How does an antibody grip a surface that mixes charged arginines and polar histidines with tyrosine and phenylalanine rings, much of it on loops? Buried polar groups need partners, while rings need a close fit. That was the problem posed by our target, a bacterial acylphosphatase.

Target sequence: MRIARRFLISGIVQGVGYRYFALRAAERHGIVGYVRNLPDGRVEVVAEGESEAMEAFKRELYRGPAAARVTRIVEEDLEPTGRYHHFGIAF

Starting antibody Fv, VH and VL: VH: QVQLVQSGAEVKKPGASVKVSCKASGYTDPLNTIHWVRQAPGQGLEWVGWIDLNGGQTFYAQKFRGRVTMTRDTSISTAYMELSRLRSDDTAVYYCARMPYEFFYSPRDYWGRGTLVTVSS VL: QAVLTQPPSVSGAPGQRVTISCTGSSSNIGGGGLVHWYQQLPGTAPKLLIYGNKRRASGVPDRFSGSKSGTSASLAITGLQAEDEADYYCQSAKDSGKAVVFGGGTQLTVL

In silico complex, binder last:
Amino acid sequence: MRIARRFLISGIVQGVGYRYFALRAAERHGIVGYVRNLPDGRVEVVAEGESEAMEAFKRELYRGPAAARVTRIVEEDLEPTGRYHHFGIAF
Amino acid sequence: QVQLVQSGAEVKKPGASVKVSCKASGYTDPLNTIHWVRQAPGQGLEWVGWIDLNGGQTFYAQKFRGRVTMTRDTSISTAYMELSRLRSDDTAVYYCARMPYEFFYSPRDYWGRGTLVTVSS
Amino acid sequence: QAVLTQPPSVSGAPGQRVTISCTGSSSNIGGGGLVHWYQQLPGTAPKLLIYGNKRRASGVPDRFSGSKSGTSASLAITGLQAEDEADYYCQSAKDSGKAVVFGGGTQLTVL
């Protein structure tokens, strides 16, 4: 079942390779959407994919790259849009 | 449908400032960045900077840092570009644009029609 | 000089093939920056033609194609038509995401 989620990721997460980490993780799990840095220091991820793949992807987001320290992830259910063909970095 | 409507042409003297507006209407999603691009008569496109309408973050081309300020008013979905200490080589058409995101199946760009700013003594 | 270098002009006869080069550096195209191409008809705003190195924007005929190799990109137009007479710009988003660079532009003349 395809689902969509928005993740707001707090911690030491900007300038530590988190966006590239998220892109690689999304590719491994067949997740499409985007990742971007927010002005308040958080990272936003919008993701669409199969529900089981989404759970695996979420575990990756909690782990992050070695230089990151994830302290909190807030998630929101979204309506799947079907408009993404891969996972990209947005600004 | 998304539209970018810009303010009208301006004539300014050297040393003055100009503020150009760009009202965005239509569907908006979390990716709501407005780019400013100028084009002097007979010349190519030159990127000035961008502003994120949602969070207000800005980033300016190095050439314009110290002279350009981009702001927004979220209540009316409008971006502004102000350029100060104008000189004659700032004469150009100034476009606002929403550039495409390549990860969409059918990315679309949206451009305003441009605002001519003429700087003359 | 523009950060991305394009020939100032190219020309071709109807039906022929032309290419427009876009040469960058390791700090933009060579650093993983995707390349986009815009067409600008006289008196109008630019319009997206090619995105993500090689993908055609909606409504763009398949005689337009893009490619990227190393620090350079290329736009090819086959079956050249009179309406292709325009200015063409390459653009890279510097890949850490913050800056945009344009090529100097290429004026295409259809003979």
């Amino acid at each position: 079942m395809r689902i969509a989620r928005r993740f707001l990721i707090s911690g030491i997460v900007q300038g530590v390779g988190y966006r590239y980490f998220a892109l690689r993780a999304a590719e491994r799990h067949g997740i499409v959407g985007y990742v971007r840095n927010l002005p308040d220091g958080r990272v936003e991820v919008v993701a669409e994919g199969e529900s089981e793949a989404m759970e695996a992807f979420k575990r990756e987001l909690y782990r992050g790259p070695a230089a990151a320290r994830v302290t909190r992830i807030v998630e929101e259910d979204l309506e799947p849009t079907g408009r993404y063909h891969h996972f990209g970095i947005a600004f | 449908q998304v539209q970018l409507v810009q303010s009208g042409a301006e004539v300014k003297k050297p040393g003055a400032s100009v503020k150009v507006s760009c009202k965005a209407s239509g569907y908006t999603d979390p990716l709501n960045t407005i780019h400013w691009v100028r084009q002097a008569p007979g010349q190519g496109l030159e990127w000035v900077g961008w502003i994120d309408l949602n969070g207000g973050q800005t980033f300016y081309a190095q050439k314009f840092r110290g002279r350009v300020t981009m702001t927004r008013d979220t209540s009316i979905s409008t971006a502004y570009m102000e350029l100060s200490r104008l000189r004659s080589d700032d004469t150009a058409v100034y476009y606002c644009a929403r550039m495409p995101y390549e990860f969409f199946y059918s990315p679309r760009d949206y451009w305003g029609r441009g605002t001519l700013v003429t700087v003359s003594s | 000089q523009a950060v991305l270098t394009q020939p100032p002009s190219v020309s071709g006869a109807p039906g022929q093939r032309v290419t427009i080069s876009c040469t960058g550096s390791s700090s933009n195209i060579g650093g993983g920056g995707l390349v986009h191409w815009y067409q600008q008809l006289p008196g109008t705003a630019p319009k997206l033609l090619i995105y993500g190195n090689k993908r055609r924007a909606s409504g763009v005929p398949d005689r337009f194609s893009g490619s990227k190799s190393g620090t350079s990109a290329s736009l090819a137009i086959t079956g050249l038509q009179a309406e292709d007479e325009a200015d063409y710009y390459c653009q890279s988003a510097k890949d850490s995401g913050k800056a945009v660079v344009f090529g100097g532009g290429t004026q295409l003349t259809v003979l």

Every structure and binding effect here was computed, so take each as a plausible estimate rather than a measurement. Binder residues carry the prefix VH or VL, and unprefixed residues belong to the target. Numbering is sequential along each chain. Each step was compared with the parent sequence, meaning the best design up to that point.

## Step 1: VH F103S and VL S96G

Given VH F103S and VL S96G, the variant was expected to bind far more weakly than the parent sequence. In CDR-H3, VH F103 had nestled among Y34, Y84, H86, G88 and A90, with a backbone-to-backbone hydrogen bond to H85. VL S96, in CDR-L3, had only grazed R19 and F91. The variant could not be placed reliably. Serine cannot fill the space of a phenyl ring, which seemed the likelier cause.

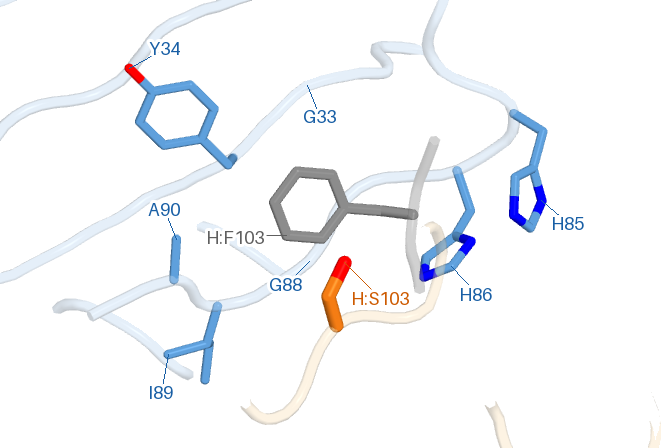
VH F103S is laid onto the parent pose near Y34, H86 and A90, with the old side chain gray, the new one orange and target residues blue. Here and below, any dashes link polar atoms that lie close in one sampled model; only those that persist from model to model count as bonds in the text.

## Step 2: VH E102G and VH F103L

Built from the parent sequence, the VH E102G and VH F103L variant was predicted to be much the weaker binder. VH E102 had hydrogen-bonded to H85 through its backbone, and the new contacts were uncertain. Glycine could keep that bond but may have loosened CDR-H3, while leucine offered hydrophobicity without the flat face of a ring.

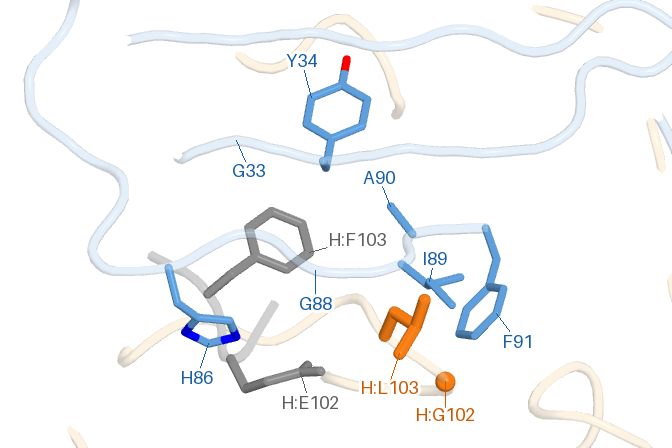
VH E102G and VH F103L are overlaid on the parent pose beside Y34, H86 and A90.

## Step 3: VH L31Y and VL S96T

The VH L31Y and VL S96T form performed far worse than the parent sequence in the prediction. VH L31, in CDR-H1, had rested against Y34, R36 and A90. No dependable pose emerged. Tyrosine may have been too bulky there, though the added branch at the peripheral VL position could also have mattered.

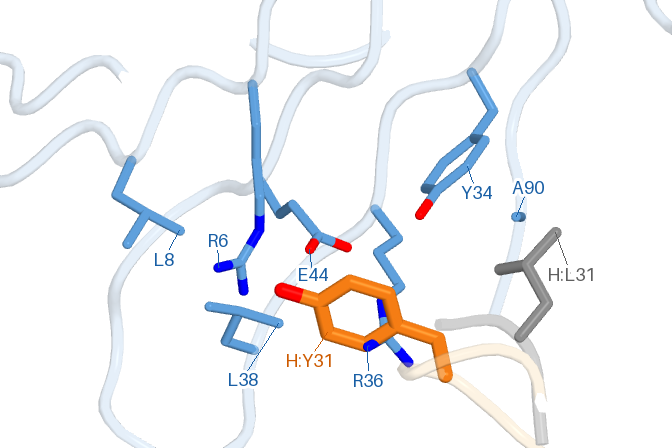
VH L31Y is laid onto the parent pose near Y34, R36 and A90.

## Step 4: VH D29W and VL R55Y

The computed binding call for VH D29W with VL R55Y was a large loss. VH D29, in CDR-H1, had formed a salt bridge with R83, and VL R55, in CDR-L2, had leaned on H85 and hydrogen-bonded to it. The new arrangement was unresolved, but both charges had given way to neutral rings, and tryptophan cannot form a salt bridge.

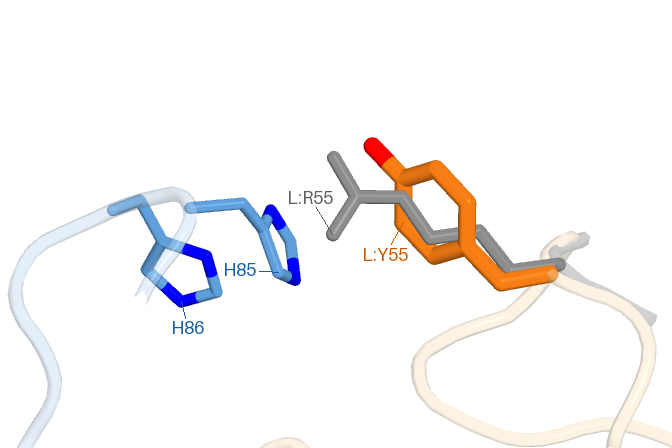
VL R55Y is superimposed on the parent pose beside H85 and H86.

## Step 5: VH L31W and VH T33W

With VH L31W and VH T33W in place, predicted binding fell sharply. VH T33 had hydrogen-bonded to the backbone of F91, next to the leucine's contact with A90. Two indoles probably crowded this stretch of CDR-H1, although there was no trustworthy complex to confirm it.

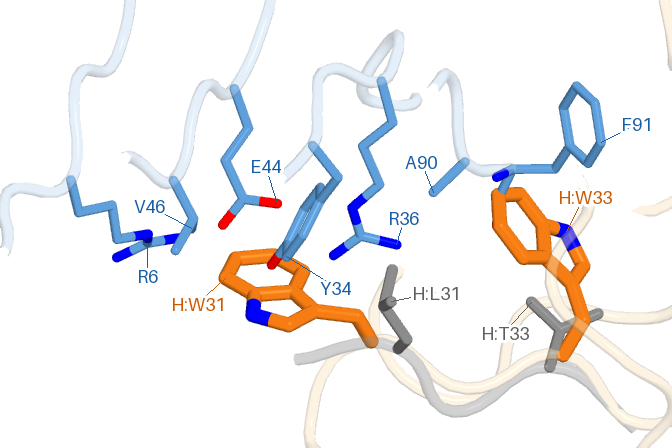
VH L31W and VH T33W are overlaid on the parent pose near Y34, R36 and F91.

## Step 6: VH L31K and VH F104D

Given VH L31K and VH F104D, binding was expected to fall far short of the parent sequence. VH F104, in CDR-H3, had lain against R83 and Y84. The variant's placement was doubtful. Aspartate might have paired with R83 but gave up the ring's broad surface, while lysine risked repulsion from R36.

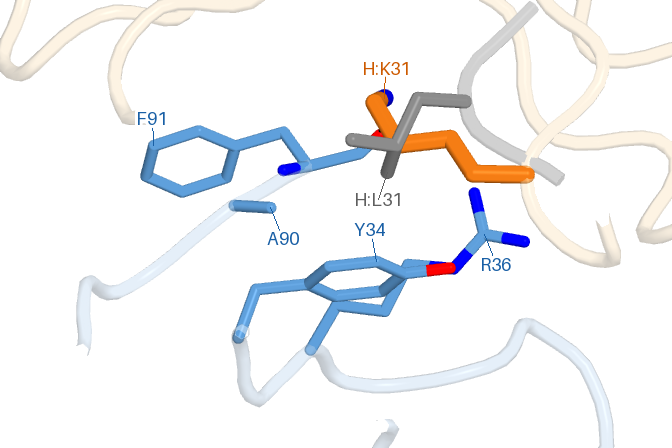
VH L31K is shown with Y34, R36, A90 and F91.

## Step 7: VH L31N and VH F103L

The variant carrying VH L31N and VH F103L was modelled as a far weaker binder. Both original side chains had touched Y34 and A90. Making one polar and the other smaller plausibly weakened that shared patch, though the new contacts could not be assigned.

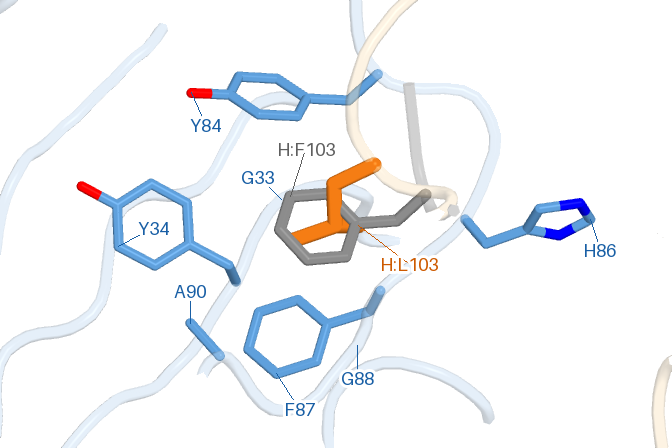
VH F103L is shown among Y34, Y84, H86 and A90.

## Step 8: VH L31V and VH F104Y

The VH L31V and VH F104Y form was predicted to perform much worse than the parent sequence. These were modest swaps, one carbon fewer beside Y34 and an extra hydroxyl on the ring that had met R83 and Y84. Yet no convincing pose resulted. Perhaps the hydroxyl lacked room or a partner, but this step alone could not separate the two.

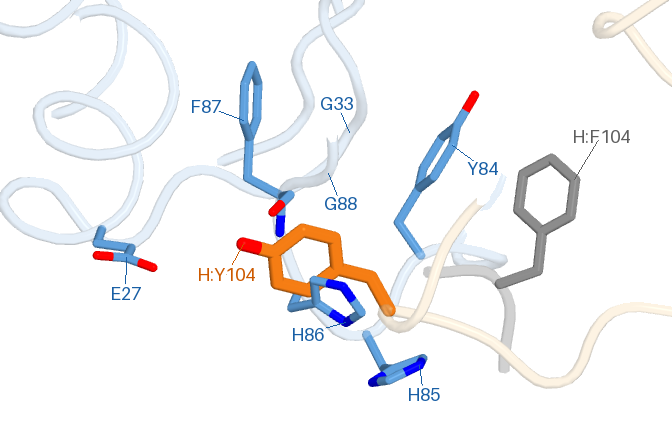
VH F104Y is laid onto the parent pose near Y84, H85 and H86.

## Step 9: VH D29N and VL R55I

For VH D29N with VL R55I, the predicted verdict was a heavy loss. Asparagine kept aspartate's shape without its charge for R83, and isoleucine had no polar group for H85. The geometry was uncertain, but as in step 4, at least one of the original residues appeared important. The starting design remained the parent sequence.

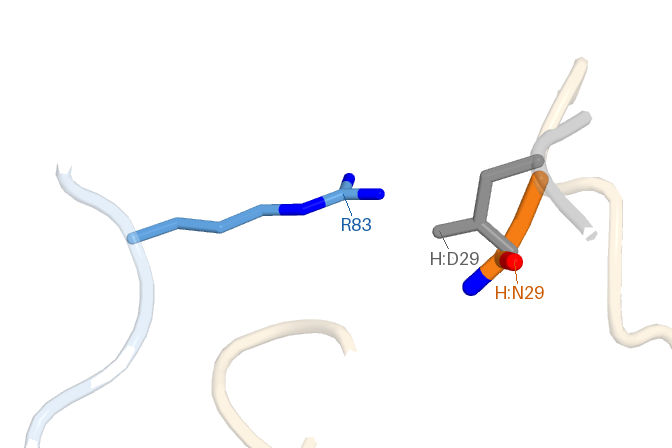
VH D29N is superimposed on the parent pose beside R83.

## Step 10: VH L31V and VL K94D

With VH L31V and VL K94D in place, predicted binding rose, and both swaps were carried forward. Valine kept only the Y34 contact, and neither lysine nor aspartate at the CDR-L3 position touched the target steadily. However, the pose shifted. VH W50 and VH F59 in CDR-H2 settled against P39, and VH E102 hydrogen-bonded to H86. In exchange, VH T33 lost its bond to F91, and VL R55 its packing against H85.

The charge reversal may have suited this arginine-rich site from a distance, though direct contacts did not explain the shift. Valine's acceptance here also cast suspicion on VH F104Y in step 8.

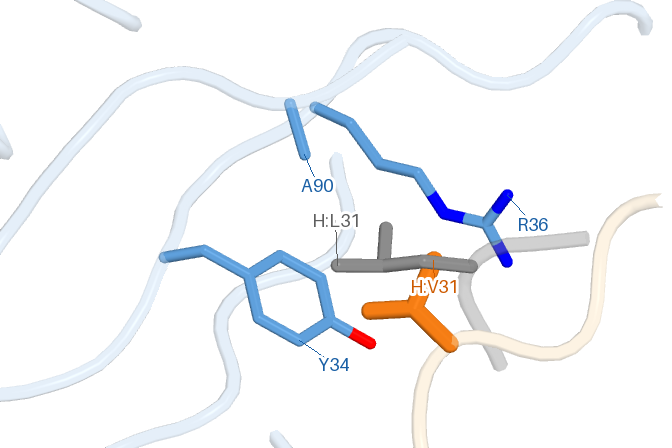
VH L31V is shown with Y34, R36 and A90.

## Step 11: VH F103L and VH F104Y

Given VH F103L and VH F104Y, the variant was expected to trail the new parent sequence by a wide margin. The two rings had still covered the surface around Y34, R83 and Y84, and no reliable pose survived their replacement. Each swap had accompanied a large loss before, suggesting a close fit around phenylalanine.

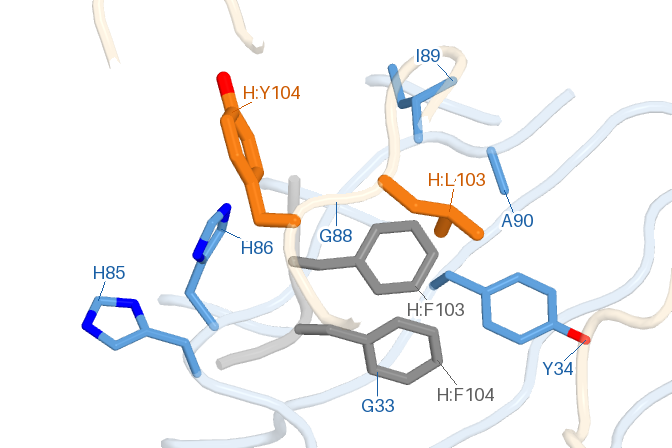
VH F103L and VH F104Y are overlaid on the parent pose near Y34, H85 and H86.

## Step 12: VH P30Y and VL S96T

The VH P30Y and VL S96T variant came out as a much weaker predicted binder. VH P30, in CDR-H1, had merely brushed Y34 and Y84, while the backbone of VL S96 by now bonded to R19 and N37. The new contacts were unclear. Replacing rigid proline with a large ring could have reshaped one loop, and branched threonine could have strained the other.

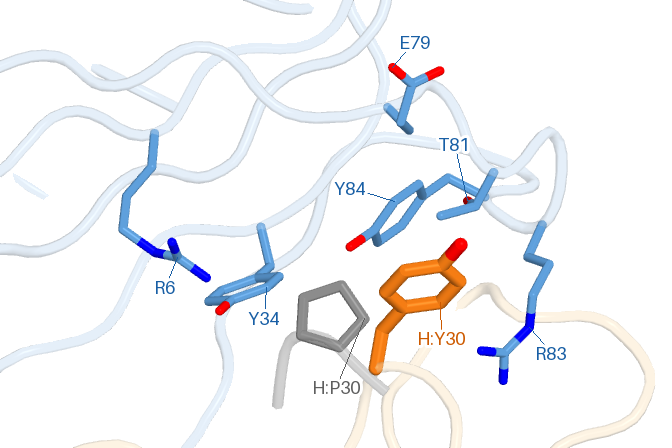
VH P30Y is laid onto the parent pose near Y34, R83 and Y84.

## Step 13: VH E102R and VL S96Q

In the modelling, the VH E102R and VL S96Q form fared far worse than the parent sequence. VH E102 had hydrogen-bonded to H86, and arginine brought greater length and the opposite charge. Without a credible pose, disruption there could not be distinguished from disturbance of the VL bonds to R19 and N37.

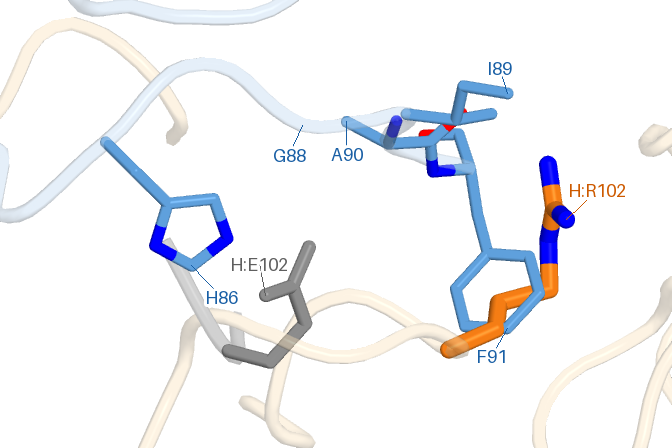
VH E102R is superimposed on the parent pose near H86, G88 and A90.

## Step 14: VH F59I and VL S96Q

The computed call for VH F59I with VL S96Q was a gain, and both joined the parent sequence. Isoleucine preserved the hydrophobic contact with P39, and glutamine kept the backbone bonds to R19 and N37. Nearby in CDR-H2, VH Q57 gained packing against D40 and a hydrogen bond to its backbone, while VL K98 lost its packing against N37.

The smaller isoleucine may have let CDR-H2 sit closer, although neither swap was tested alone. Because glutamine was tolerated here, VH E102R became the likelier culprit in step 13.

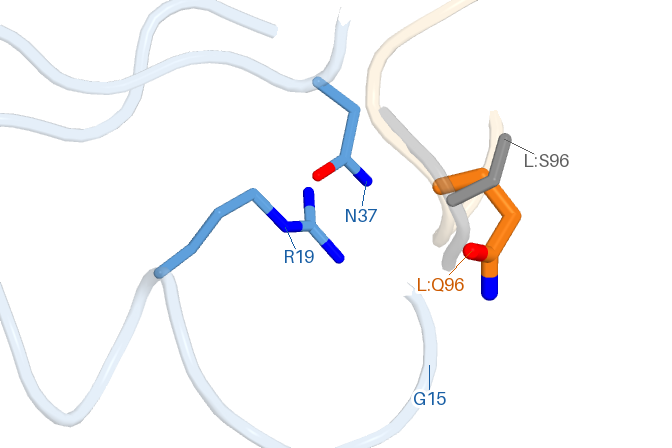
VL S96Q is shown with G15, R19 and N37.

## Step 15: VH Q57T and VH Y105F

With VH Q57T and VH Y105F in place, modelled binding dropped steeply. The shorter threonine still touched P39 but lost all of glutamine's contacts with D40. In CDR-H3, phenylalanine kept tyrosine's backbone bond to R83 and its packing along R83, Y84 and H85. VL K98 returned to N37. The contacts thus pointed to lost reach toward D40, without excluding a role for the missing hydroxyl.

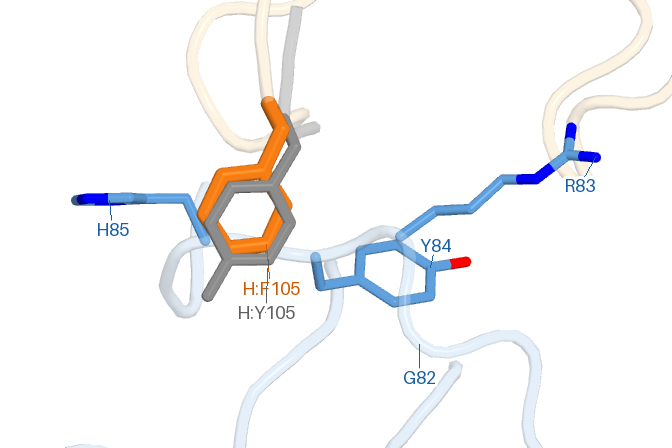
VH Y105F is shown against G82, R83, Y84 and H85.

## Step 16: VH W50Y and VH N54D

Given VH W50Y and VH N54D, both in CDR-H2, binding was expected to lie far below that of the parent sequence. Tyrosine still met P39, while aspartate lost asparagine's faint contact with R6. Elsewhere, VH P30 left L78, and hydrogen bonds disappeared from VH T33 to R36 and from VH Q57 to the D40 backbone. A regained bond from the VH E102 backbone to H85 apparently could not offset this wider loosening.

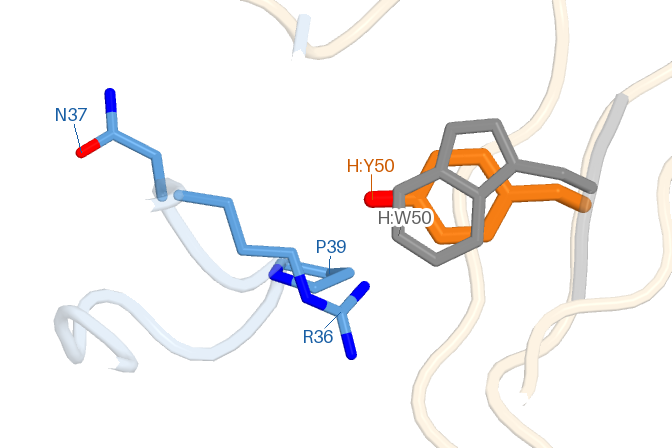
VH W50Y is shown with R36, N37 and P39.

## Step 17: VH V31L and VH G55L

Built from the parent sequence, the VH V31L and VH G55L variant was predicted to be the stronger binder, and both swaps were kept. The restored VH L31 retained valine's packing and backbone bond with Y34 and also reached R36. In CDR-H2, VH L55 lay against L38, where glycine had made no lasting contact.

VH D29 added packing against R83 and a hydrogen bond to Y84, while VH Q57 gained L38 and lost its bond to the D40 backbone. Fuller hydrophobic coverage was a plausible explanation, with neither leucine's share isolated.

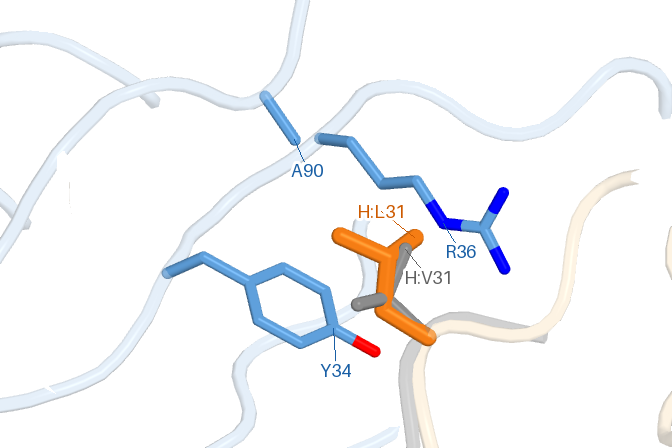
VH V31L is shown with Y34, R36 and A90.

## What the target wanted

Step 17 gave the best design overall, predicted to bind far better than the start and with a confidently modelled interface. Its net swaps were VH G55L, VH F59I, VL K94D and VL S96Q.

Final sequence: VH: QVQLVQSGAEVKKPGASVKVSCKASGYTDPLNTIHWVRQAPGQGLEWVGWIDLNLGQTIYAQKFRGRVTMTRDTSISTAYMELSRLRSDDTAVYYCARMPYEFFYSPRDYWGRGTLVTVSS VL: QAVLTQPPSVSGAPGQRVTISCTGSSSNIGGGGLVHWYQQLPGTAPKLLIYGNKRRASGVPDRFSGSKSGTSASLAITGLQAEDEADYYCQSADDQGKAVVFGGGTQLTVL

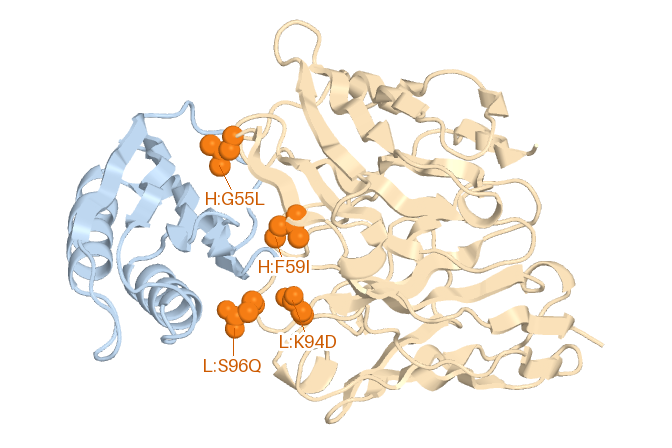
The final complex is shown with the target pale blue, the binder pale orange and side chains that differ from the start as orange spheres.

Because swaps came in pairs, preferences at single positions remained inferences. The predictions favored an aromatic CDR-H3, with VH F103 among Y34, H86 and A90, and VH F104 and VH Y105 along R83 and Y84. Acidic VH D29 and VH D52 paired with R83 and R36, though the latter was never varied. They also favored medium aliphatic side chains at VH L31, VH L55 and VH I59, the broad ring of VH W50 on P39, and the polar reach of VH Q57 toward D40. CDR-L3 held R19 and N37 largely through its backbone.

The changes to avoid, by these predictions, were shrinking or adding polarity to the CDR-H3 phenylalanines, putting bulky or polar residues at VH 31, removing the charge at VH 29 or VH 102, and shortening VH 57.